Editing a minibinder against a BolA-like protein

The surface this binder covered was one face of a helix, together with a nearby loop and strand, on a eukaryotic BolA-like protein. The binder was a helical miniprotein of 63 residues. All structures were computed, and every effect came from comparing predicted interfaces, with nothing measured.

Target sequence: MATKGPIYEAIERKLTEKLTPTKLEIVDESHLHAGHAAMKGLDRKQETHFKVMVESAAFANVPMIKRHRLIYEILDDEIKAGVHALSISAKPPDPGT

Starting binder: PPKLNVSLATKRRLVRRFKRMIDAGGVSAEEILRELAEEAGAVHMPPTEFVMSLFDLVEEVEQ

The starting design faced the target mainly with its first and third helices. Each mutant was built on the best design so far, which I call the working design, and compared with it.

Applied to the starting design, Phe18→Leu/Asp56→Trp disfavored predicted binding. In the binder's first helix, Phe18 had rested against target Ile65, which the smaller leucine only grazed. In the third, Asp56 had formed a salt bridge with target Arg69, while tryptophan found no lasting partner. The binder also shifted, and either loss could have contributed.

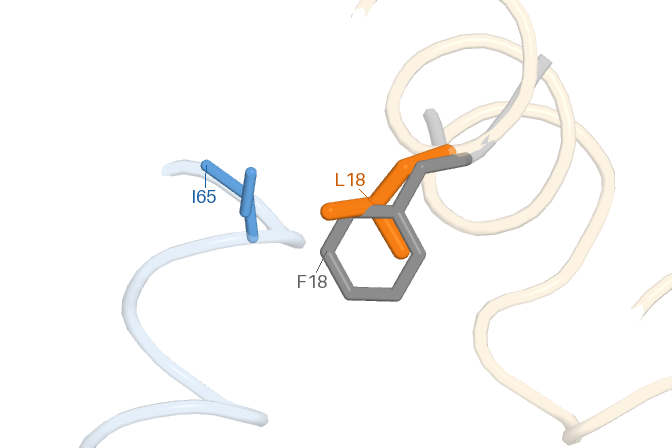
Phe18→Leu beside target Ile65, with the old side chain gray, the new one orange and target residues blue. These views use one predicted model apiece and draw its polar contacts as dashes; the text follows the consensus of the predictions, so the two can differ.

For Ile22→Ser/Met52→Thr, the computed verdict was an impaired binder. Binder Ile22 had nestled against target Met64, Ile65 and His68, and serine no longer reached the histidine. Binder Met52 had touched target Glu73, whereas threonine just brushed Tyr72. The binder moved and lost its Asp56 salt bridge. Shortening two greasy side chains probably left too little to fill the interface.

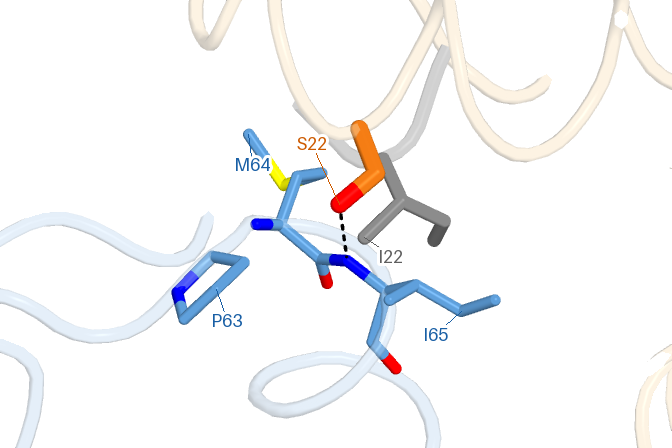
Ile22→Ser near target Pro63, Met64 and Ile65, with the old binder overlaid on the new pose.

Where Glu31→Gln/Glu59→Asp was made, predicted affinity climbed, and this became the working design. Binder position 31 had no regular target contact either way, and Asp59 kept the salt bridge to target Arg69 on a shorter side chain. The binder's Asp56 bridge disappeared, so it was evidently dispensable here. Meanwhile binder Lys19 met target Ile65, Ala29 made a backbone hydrogen bond with target Leu86, and Glu30 bonded to target His33. A subtle reseating may explain the gain, though neither edit was tested alone.

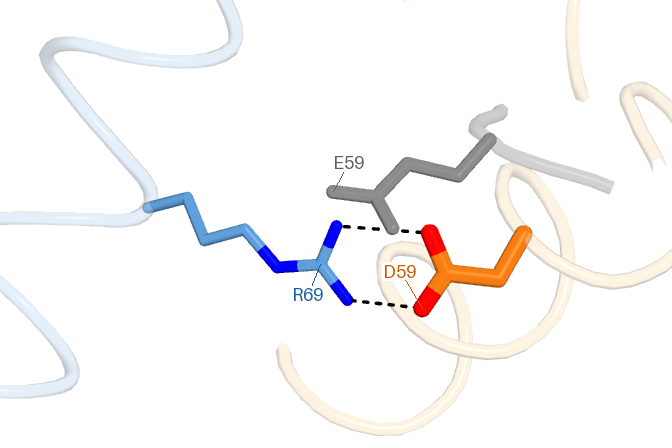
Glu59→Asp beside target Arg69.

With Ala29→Leu/Asp59→Glu included, the binder was expected to underperform the working design. Leu29, in the second helix, traded alanine's backbone hydrogen bond for packing against target Tyr72, His84, Ala85 and Leu86. Glu59 still paired with target Arg69, and the Asp56 bridge returned, but binder Lys19, Glu30 and Pro47 each lost a contact. The leucine may have gained its packing at its neighbors' expense.

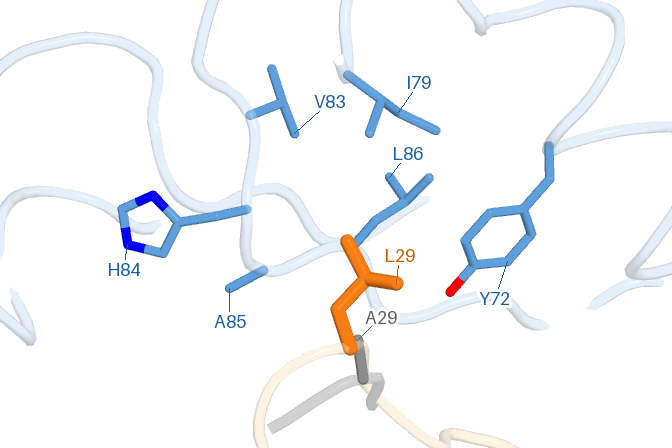
Ala29→Leu among target Tyr72, Ile79, Val83, His84, Ala85 and Leu86.

When Glu30→Ile/Phe55→Tyr went into the binder, predicted affinity fell sharply. Binder Glu30 had hydrogen-bonded to target His33 and His49, which an isoleucine side chain cannot do. Binder Phe55 had lain against Ile65, His68, Arg69 and Tyr72 on the target helix. The mutant could not be placed reliably, so there were no new contacts to interpret.

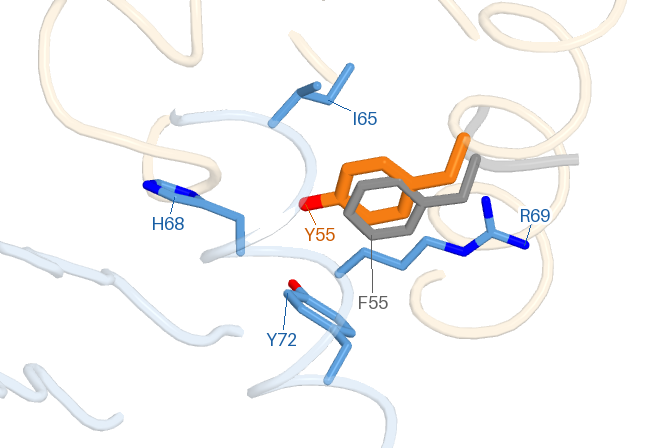
Phe55→Tyr with target Ile65, His68, Arg69 and Tyr72.

Applied alone to the working design, Phe55→Ile weakened modelled binding. Isoleucine still touched target His68, Arg69 and Tyr72 but fell short of Ile65, and binder Thr48 lost a hydrogen bond to the backbone of target His84. Being hydrophobic was apparently not enough here, and the reach of the flat ring seemed to matter.

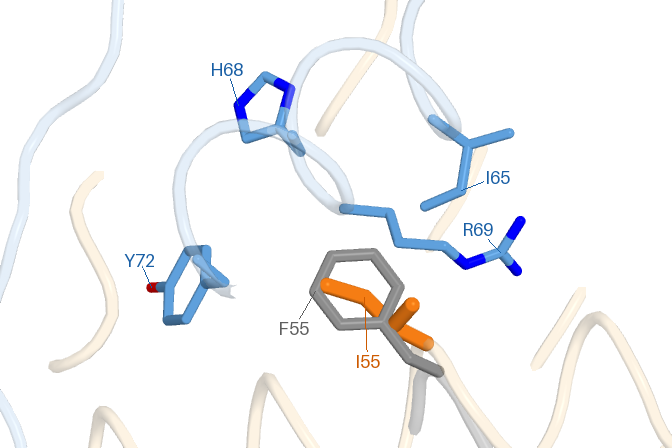
Phe55→Ile against target Ile65, His68, Arg69 and Tyr72.

The Arg20→Glu/Val51→Thr mutant came out as an improved binder in the prediction and was carried forward. Binder position 20 made no sustained target contact before or after, and Thr51, similar in shape to valine, stayed against target Tyr72. Binder Thr48 picked up target Val83, while Ser28, Ala29 and Glu30 each gave up an interaction. These contacts did not clearly explain the gain or show which edit supplied it.

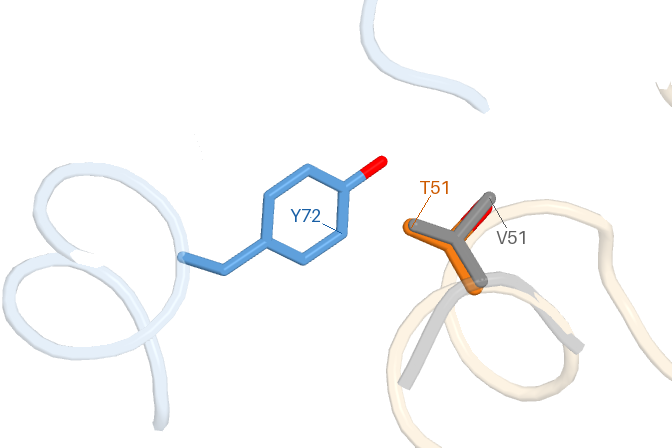
Val51→Thr beside target Tyr72.

Where Phe55→Tyr was made on its own, predicted affinity dropped steeply. Tyrosine kept the ring's packing on target Ile65, His68, Arg69 and Tyr72 and added hydrogen bonds to the backbone of Ile65 and Arg69, although binder Thr48 let go of target Val83. My inference is that fitting and desolvating a hydroxyl against the helix cost more than those bonds repaid.

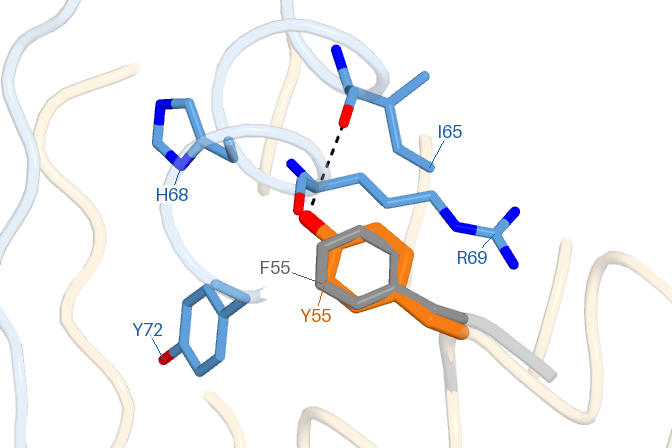
Phe55→Tyr next to target Ile65, His68, Arg69 and Tyr72.

Carrying Thr48→Phe/Met52→Trp, the binder was expected to trail the working design by a wide margin. Binder Thr48 had been tucked among target Tyr72, Ile79 and the stretch from Val83 to Leu86, hydrogen-bonding to the backbone of Val83 and His84. Phenylalanine kept only Ile79. Binder Trp52 left Ile79 for Arg69 and Glu73 while retaining Tyr72, and the binder changed position. The rings were probably too bulky for a site that had suited a small hydrogen-bonding residue.

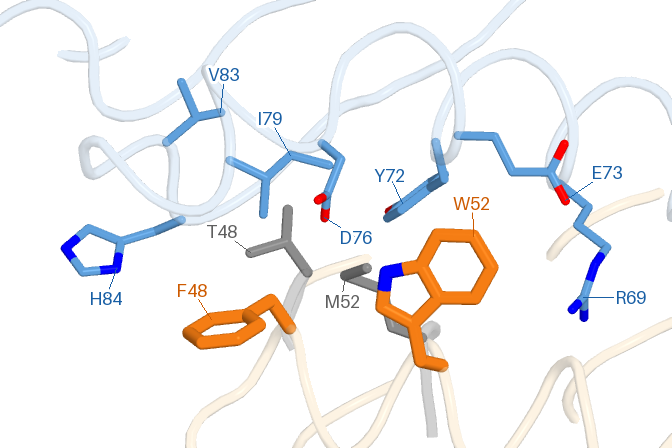
Thr48→Phe/Met52→Trp with target Arg69, Tyr72, Glu73, Asp76, Ile79, Val83 and His84.

Putting Thr51→Lys/Met52→Arg into the binder sent computed affinity far down. Both positions still touched target Tyr72, with Lys51 adding a hydrogen bond to target His68 and Arg52 a salt bridge to target Asp76. However, arginine gave up methionine's packing on target Ile79 and sat near the likewise positive Lys80. Repulsion and the cost of partly burying charges plausibly outweighed the new bonds.

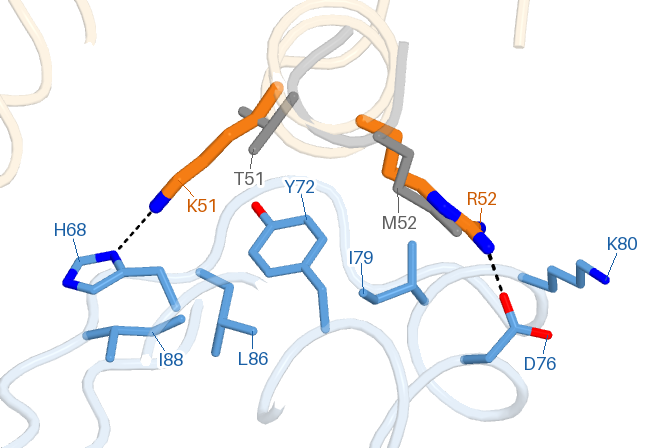
Thr51→Lys/Met52→Arg among target His68, Tyr72, Asp76, Ile79, Lys80, Leu86 and Ile88.

Introduced into the working design, Ile22→Thr/Pro47→Phe disfavored modelled binding. Binder Thr22 held target Ile65 but lost Met64 and His68. At the start of the third helix, Phe47 kept target Ala85 and exchanged proline's packing on His84 for a backbone hydrogen bond. As with serine earlier, a smaller polar residue at 22 covered less of the target, though both results involved a second edit.

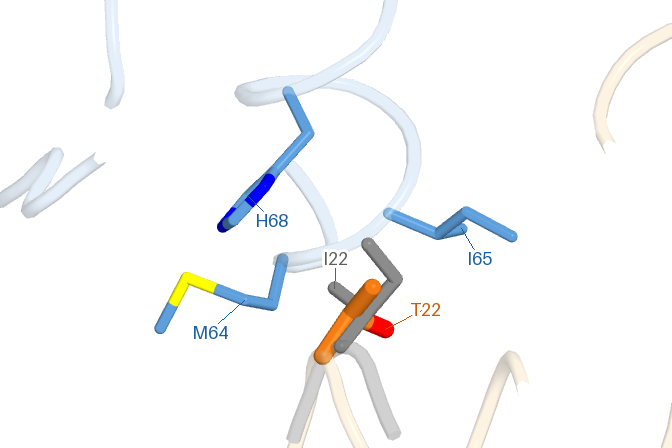
Ile22→Thr beside target Met64, Ile65 and His68.

The predicted verdict on Phe55→Gln was a severely impaired binder. Glutamine held none of the ring's contacts with the target helix, the binder slid into a different pose, and its Met52 came off target Ile79. A flexible polar side chain seemed unable to anchor this spot.

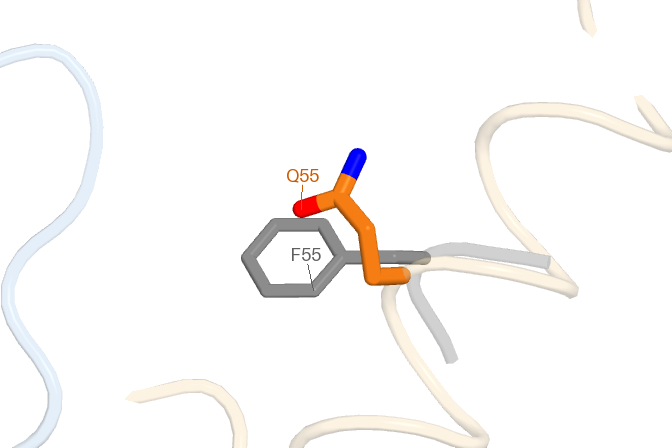
Phe55→Gln with the old binder overlaid on the new pose and no target residue near enough to draw.

Where Glu49→Ile was made, modelled affinity rose, and the edit joined the working design. This third-helix glutamate had no persistent target contact, and isoleucine only skimmed target Ile79. So light a touch hardly explained the gain, although removing a charge beside a hydrophobic patch may have helped.

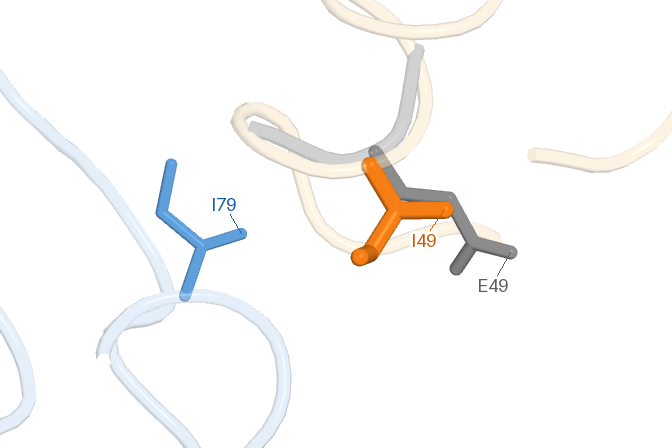
Glu49→Ile near target Ile79.

With Leu8→Lys included, the binder was predicted to track the working design closely, and the edit was not kept. Neither side chain at this first-helix position engaged the target, which fitted the neutral result.

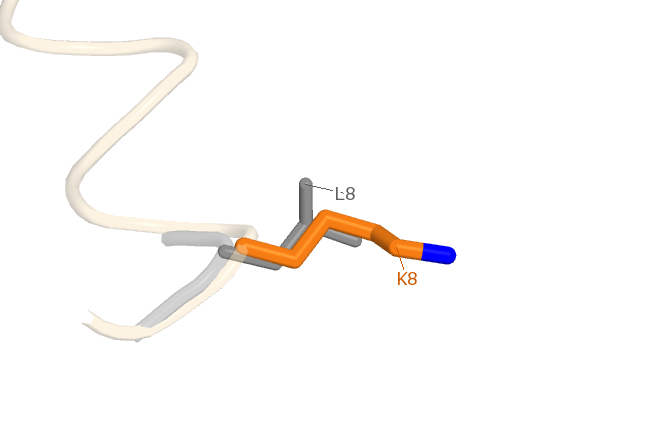
Leu8→Lys, with no target residue near enough to draw.

When Lys19→Arg/Thr51→Ile was put in, predicted affinity fell. Binder position 19 still leaned on target Ile65, and 51 on target Tyr72. Binder Ala29 and Glu30 regained earlier interactions, but Pro46 lost target His84 and Thr48 lost target Val83. The larger residues may have tipped the binder away from that loop.

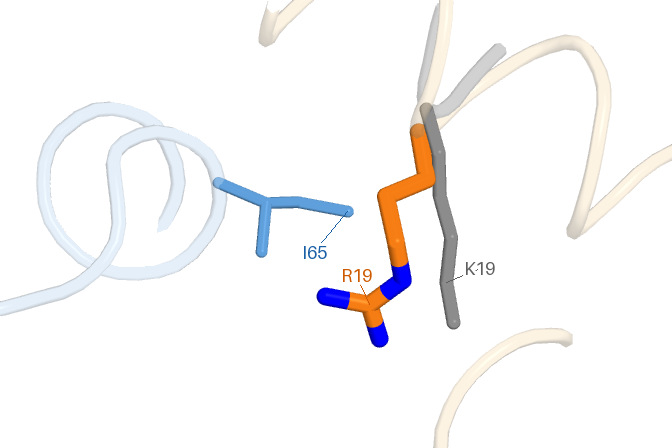
Lys19→Arg beside target Ile65.

Applied to the working design, Asp23→Lys/Thr51→Phe strongly disfavored predicted binding. Binder Asp23 had only grazed target Met64, and lysine lost even that. Phe51 met target Tyr72 just as threonine had. The contacts did not account for so large a drop, though crowding at 51 would fit the results with lysine and isoleucine there.

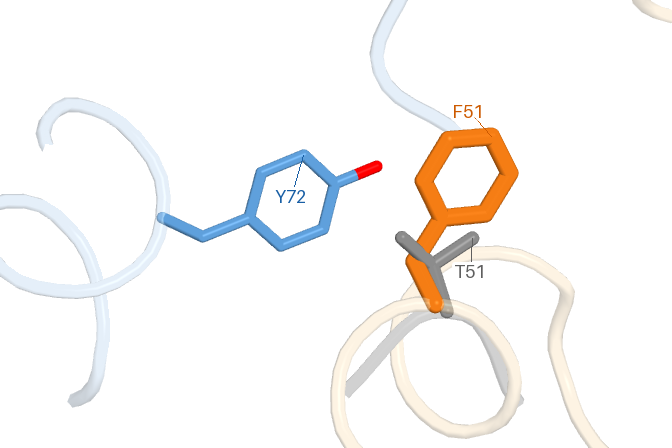
Thr51→Phe against target Tyr72.

For Phe55→Ala, the computed verdict was a much poorer binder. The edit cut the ring that had spanned target Ile65, His68, Arg69 and Tyr72 down to a methyl group, and no dependable pose emerged. That supported reading the phenylalanine as an anchor.

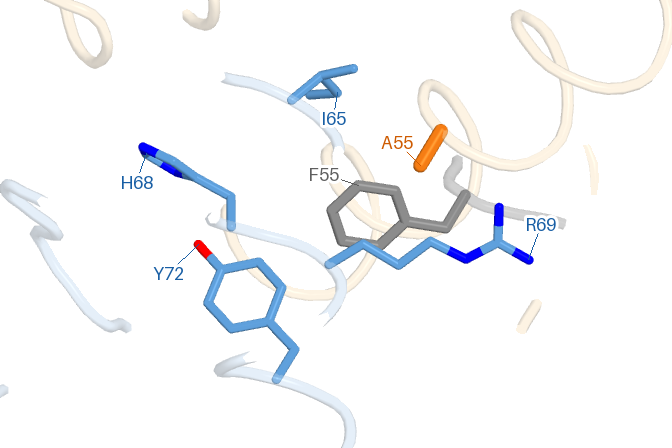
Phe55→Ala with target Ile65, His68, Arg69 and Tyr72.

Where Lys19→Leu/Pro47→Tyr was made, predicted affinity slipped. Binder Leu19 kept the contact with target Ile65. Tyr47 replaced proline's packing on target His84 with a backbone hydrogen bond, touched Ala85, and both packed against and hydrogen-bonded to His36. The added contacts did not explain a loss, but proline's rigidity at the start of the helix may have been useful, here as in the Phe47 mutant.

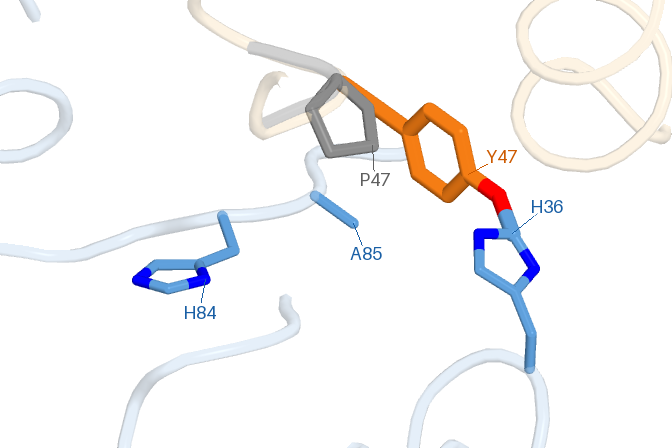
Pro47→Tyr among target His36, His84 and Ala85.

The best design overall carried Arg20→Glu/Glu31→Gln/Glu49→Ile/Val51→Thr/Glu59→Asp. It was predicted to bind far better than the start, with a confidently modelled interface.

Final binder: PPKLNVSLATKRRLVRRFKEMIDAGGVSAEQILRELAEEAGAVHMPPTIFTMSLFDLVDEVEQ

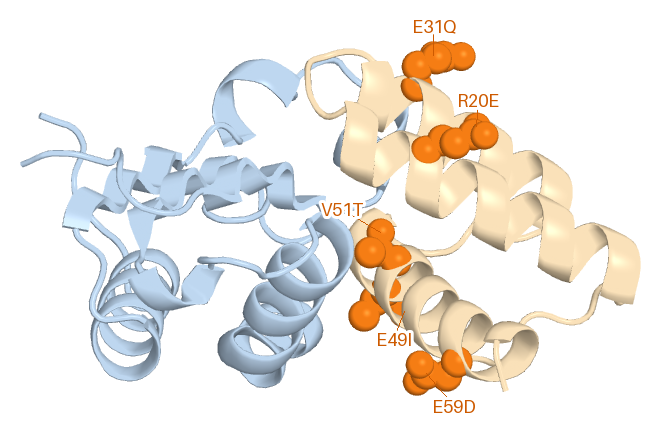
The whole final complex, with the target pale blue, the binder pale orange and side chains that differ from the start as orange spheres.

For this target, the predictions favored above all a phenylalanine at binder position 55, lying across target Ile65, His68, Arg69 and Tyr72. Smaller, polar and hydroxyl-bearing replacements all fared worse. The other apparent anchor was a small hydrogen-bonding residue, Thr48, against the backbone of target Val83 and His84, with binder Pro46 and Pro47 alongside.

Around these, and on evidence from paired edits, the predictions favored hydrophobic cover from binder Phe18 and Ile22 at the Ile65 end of the target helix, a compact Thr51 on target Tyr72, a flexible nonpolar Met52 reaching target Ile79, and Asp59 opposite target Arg69. At the rim, isoleucine was preferred to glutamate at binder position 49. They argued against bulk at 47, 48 and 51, positive charge at 51 and 52, and small polar residues at 22. Extra hydrogen bonds or salt bridges did not reliably improve predicted affinity, and the edits that were kept left both anchors in place.